# A nanobody against a thioredoxin-dependent peroxiredoxin

The target is a thioredoxin-dependent peroxiredoxin from Streptomyces ipomoeae.

Target sequence: MSERLQPGDVAPAFTLPDADGNEVSLSDHKGRKVIVYFYPAALTPGCTKQACDFTDNLDLLAGAGYDVIGISPDTPEKLAKFREKESLKVTLLGDPDKQVLDAYGAFGEKKNYGKTYMGVIRSTIVVDEEGKVERALYNVRATGHVAKIIKDLGI

Starting nanobody, numbered sequentially along the chain: QVQLQESGGGLVQAGGSLRLSCAASRSLSYFDSMNWYRQPPGMQRELVATITRGGSTNYADSVKGRFTISRDRARNTVYLQMNSLKPEDTGVYYCNAARINVFTGETVEYWGQGTQVTVSS

All structures and changes in binding described here are computed predictions, not measurements.

## CDR2 and the flanks of CDR3

The first candidate carries G54S/T104S/E106R. In the binder, G54 of CDR2 and E106 of CDR3 have no lasting contact with the target, while T104 grazes target E130. The candidate ranks worse, so the starting design remains the parent sequence, the one on which edits are made. None of the new residues engages the target, and binder S29 loses its hydrogen bond to target D102. The contacts do not show which edit is responsible.

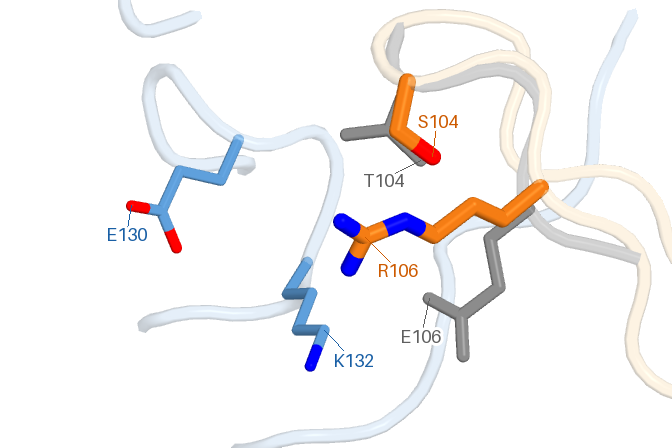
T104S/E106R near target E130 and K132, with old side chains in gray, new ones in orange and target residues in blue. In every panel, a dashed line is a polar contact in that particular model; only those that persist from model to model count as bonds in the text.

R99D reverses a charge in CDR3, where the arginine lies against target V10 and P12 and hydrogen-bonds to the V10 backbone. This candidate is expected to be a stronger binder and becomes the parent sequence. D99 touches only V10, but binder Y30 now bonds to the V10 backbone, and binder R26 gains a salt bridge to target D9 and a bond to the backbone of target R4. Removing the long arginine may let CDR1 settle more favorably.

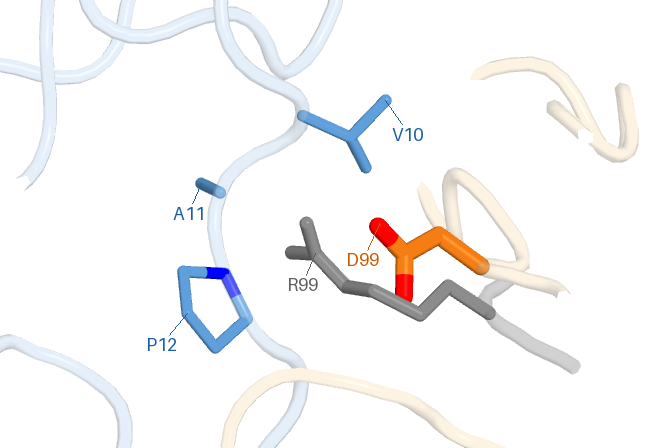
R99D beside target V10, A11 and P12.

## CDR1 and the tip of CDR3

Y30R/F103L/T104S edits both loops. Binder Y30 rests on target L5 and P12 and bonds to the V10 backbone. Binder F103 sits among target L26, S27, H29, K30, V127 and E129 through G131, with T104 at the edge by E130. The combination ranks far worse. R30 trades the tyrosine's contacts for a salt bridge to target D9, L103 reaches only part of the phenylalanine's site, and S104 still skims E130. Losing either aromatic ring could explain the drop.

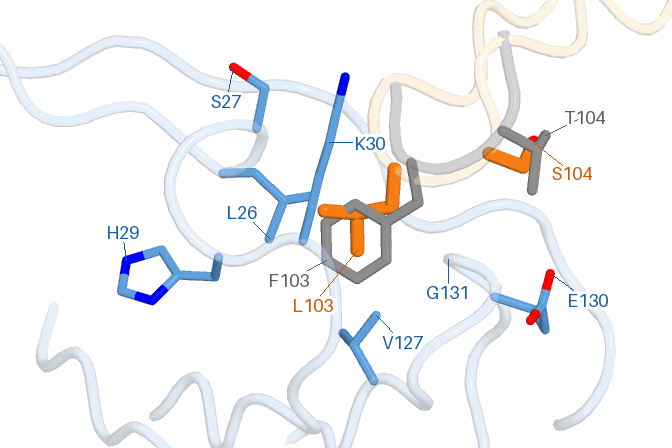
F103L/T104S with target L26, S27, H29, K30, V127, E130 and G131.

The next candidate is S29D/I100W/F103D. In the parent sequence, S29 hydrogen-bonds to target D102 and touches A103, I100 brushes target V10, and F103 fills its site between target L26 and G131. A far weaker binder is expected. The prediction finds no reliable way to place it on the target, so there are no new contacts to read. Added charge and added bulk are both possible causes.

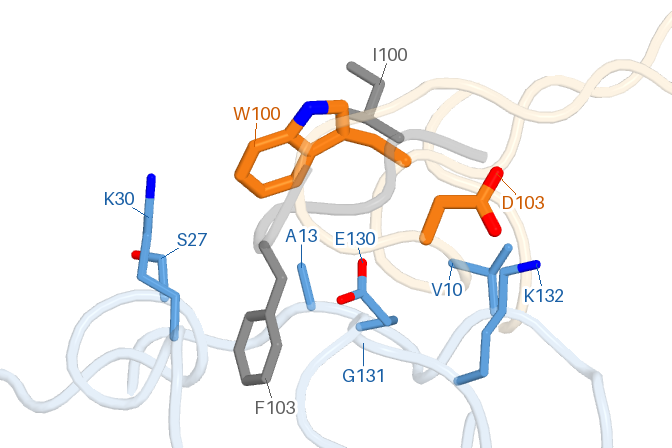
F103D/I100W overlaid on the parent's pose, near target V10, A13, K30 and E130.

S29D alone changes only the CDR1 serine that bonds to target D102. It ranks far worse, again without a dependable bound structure. The likely reason is repulsion between the new carboxylate and that of D102. This edit suffices for a large loss, although that does not clear its two partners in the previous candidate.

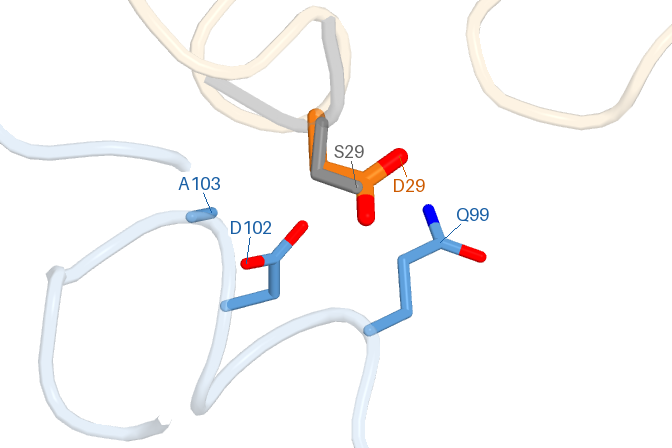
S29D overlaid on the parent's pose, beside target Q99, D102 and A103.

Y30L puts an aliphatic side chain in place of the CDR1 tyrosine that contacts target L5, V10 and P12. The result ranks worse than the parent sequence. Leucine makes only glancing contact with target E3, L5 and A103, and the bond to the V10 backbone is gone. Hydrophobicity alone seems insufficient here, probably because the site suits tyrosine's reach and hydrogen bonding.

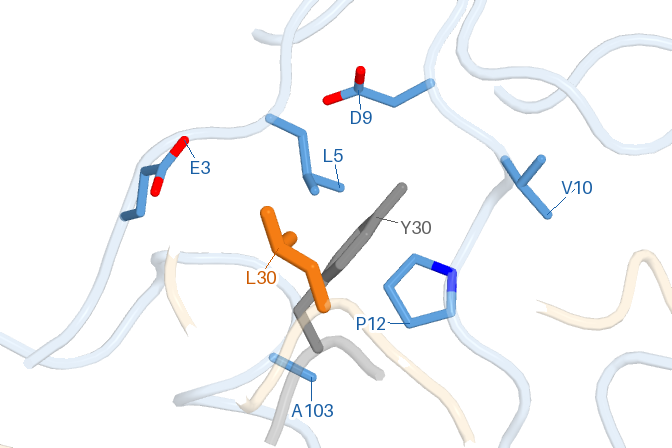
Y30L among target E3, L5, D9, V10, P12 and A103.

F103Q exchanges the CDR3 ring lying against target L26, K30, V127 and their neighbors for a flexible amide. The candidate is expected to be a far weaker binder. Its position on the target is uncertain. Glutamine presumably cannot reproduce the ring's broad nonpolar surface, and its amide is costly to remove from water.

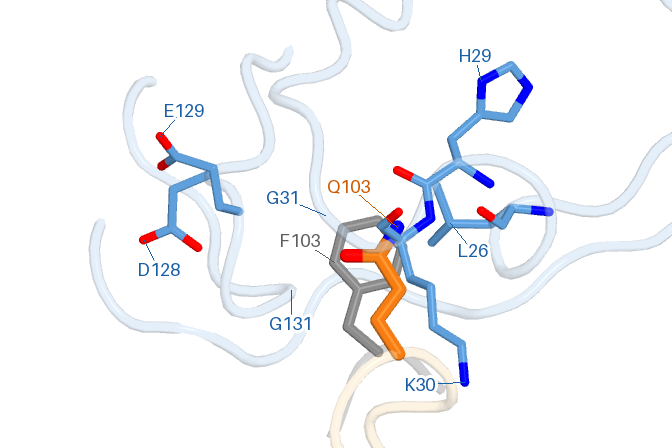
F103Q overlaid on the parent's pose, near target L26, H29, K30, E129 and G131.

F103N places a shorter amide where the same ring meets target L26 and G131. It too ranks far worse, and no trustworthy complex emerges. Although charged target residues such as K30 and E129 line this site, it appears to reward nonpolar packing, which backbones and the carbon portions of charged side chains can also support.

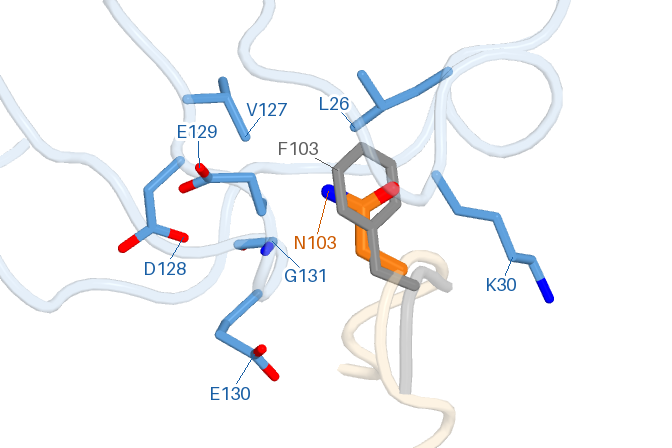
F103N overlaid on the parent's pose, with target L26, K30 and V127 through G131.

F103L, now on its own, keeps a nonpolar residue in place of the ring that reaches target L26, H29 and V127. This candidate ranks far worse. Leucine still touches target S27, K30, E130 and G131 but misses L26, H29, V127 and E129, and binder V102 also loses L26. Taken with the polar replacements, this suggests that the ring's size and flat shape matter along with its hydrophobicity.

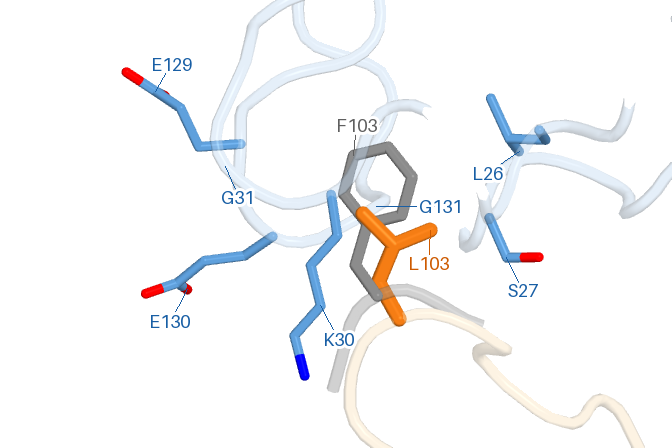
F103L among target L26, S27, K30, G31 and E129 through G131.

## CDR3 around target V10

I100V/N101F/T104E is made on the same parent sequence, which still carries only R99D. Binder N101 touches target V10 and G131 and hydrogen-bonds to the E130 backbone, while I100 and T104 lightly contact V10 and E130, respectively. The expectation is a far weaker binder. No binding arrangement is predicted with confidence. Phenylalanine cannot make the amide's hydrogen bond, and E104 may repel target E130, but these effects cannot be separated here.

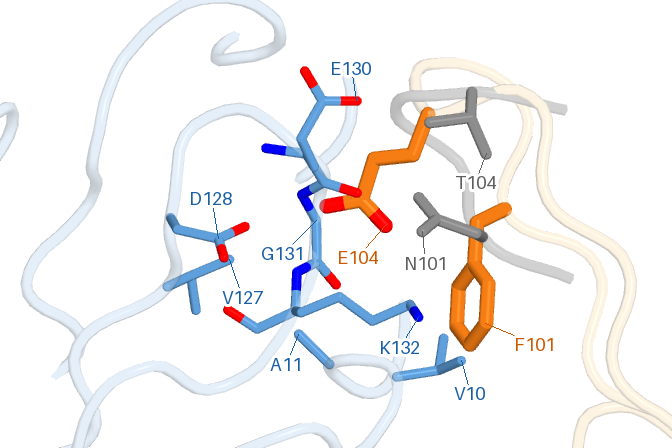
N101F/T104E overlaid on the parent's pose, near target V10, E130, G131 and K132.

V108F enlarges a CDR3 residue that leans on target V10. It ranks worse. The phenylalanine reaches no additional target residue, while binder D99 loses contact with V10 and binder R26 loses its bond to the backbone of target R4. The extra bulk may disturb its neighbors without adding useful packing.

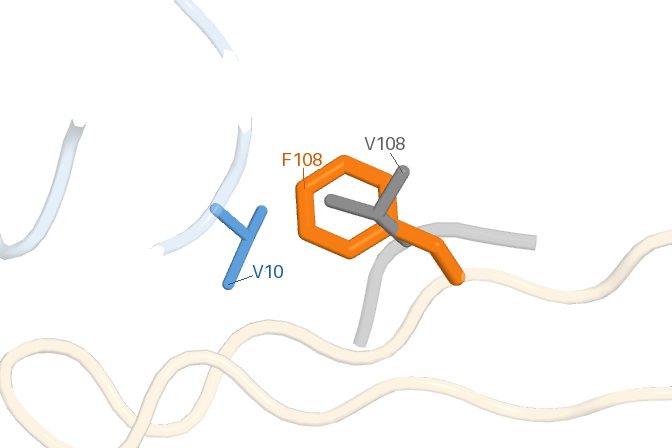
V108F beside target V10.

N101L replaces the asparagine bonded to the backbone of target E130 with a nonpolar residue of similar size. The candidate ranks far worse and cannot be placed reliably on the target. Because size changes little, the polar amide is probably what matters, perhaps by holding the loop so that binder F103 meets its site.

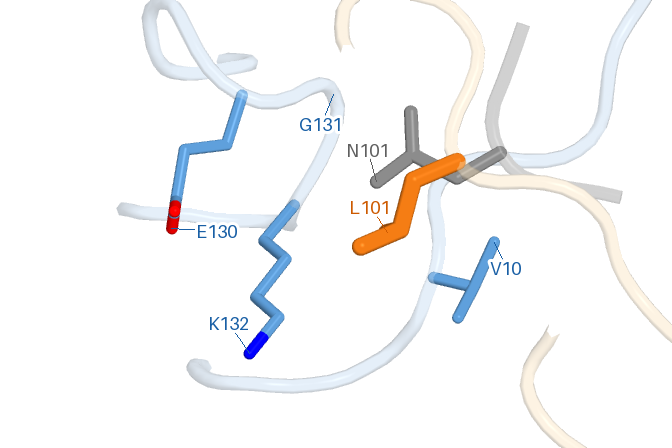
N101L with target V10, E130, G131 and K132.

## CDR1 and the base of CDR3

Y30D substitutes a short acid for the tyrosine spanning target L5, V10 and P12. It is expected to be a far weaker binder, and its bound structure is unresolved. Aspartate lacks the ring, as leucine does, and also brings negative charge near target E3 and D9, which may explain why it fares worse than Y30L.

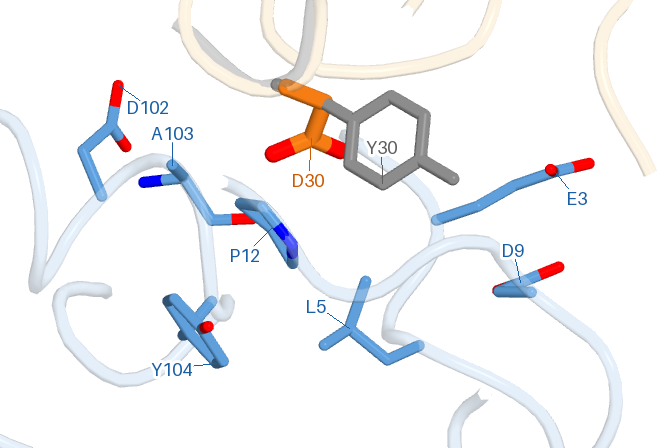
Y30D overlaid on the parent's pose, near target E3, L5, D9, P12 and D102.

S29R brings a long, positive side chain to the position where serine contacts target D102 and A103. The candidate ranks worse. Arginine does form a salt bridge with D102 and bonds to the backbones of target E3 and D102. However, binder Y30 shifts toward target E3 and R4, giving up P12 and its bond to V10. The new interactions seem not to repay that displacement.

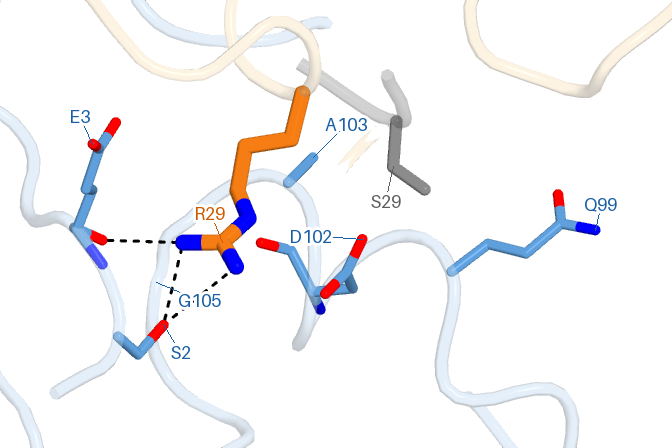
S29R among target S2, E3, Q99, D102, A103 and G105.

L28I/D99A/V108E combines edits in CDR1 and CDR3. Binder L28 has no persistent target contact, while D99 and V108 both touch target V10. This candidate ranks better, and all three edits pass into the parent sequence. E108 keeps the V10 contact and adds a salt bridge to target K132, A99 only grazes V10, and I28 stays off the target. The salt bridge is a plausible contributor, but no candidate isolates it.

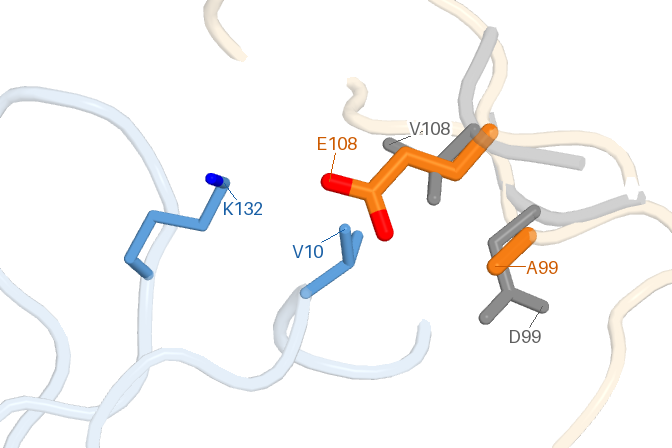
V108E/D99A beside target V10 and K132.

S29A, made on this new parent sequence, removes the hydroxyl from the serine that hydrogen-bonds to target D102. A stronger binder is expected, and the edit is kept. Alanine still rests against D102, which gains a salt bridge with binder framework residue R73. The serine's bond thus appears dispensable, and a small neutral residue may leave D102 free for a charged partner.

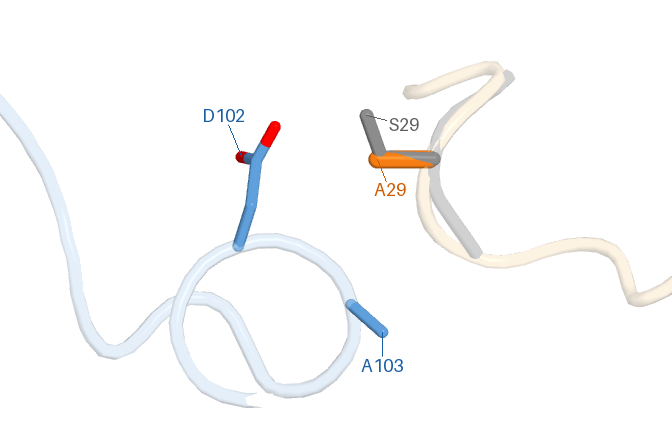
S29A beside target D102 and A103.

## The whole interface

The best design carries L28I/S29A/R99A/V108E relative to the start. It ranks far better than the starting nanobody, and its interface is predicted with confidence.

Final sequence: QVQLQESGGGLVQAGGSLRLSCAASRSIAYFDSMNWYRQPPGMQRELVATITRGGSTNYADSVKGRFTISRDRARNTVYLQMNSLKPEDTGVYYCNAAAINVFTGETEEYWGQGTQVTVSS

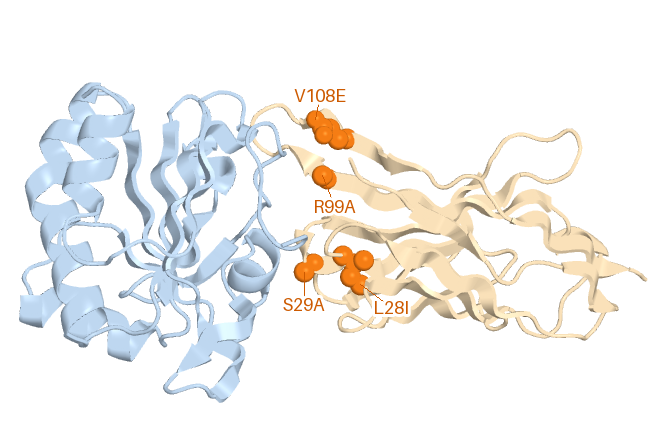
The final complex, with the target in pale blue, the binder in pale orange and side chains that differ from the start as orange spheres.

The predictions favor a binder with two aromatic anchors. F103 fills the site between target L26, K30 and the E129 to G131 segment, while Y30 covers target L5, D9 and P12 and bonds to the V10 backbone. They also favor asparagine at binder position 101, bonded to the backbone of target E130.

Around these anchors, the preferred residues are small and neutral at position 29 and shorter than arginine at position 99. Complementary charges complete the modelled interface: binder R26 pairs with target D9, binder R73 with target E3 and D102, and binder E108 with target K132, although the separate value of each pair is untested.

The edits to avoid are aliphatic or polar replacements for either ring, a nonpolar residue at 101, an acid at 29 or 30, and bulky side chains such as arginine at 29 or phenylalanine at 108.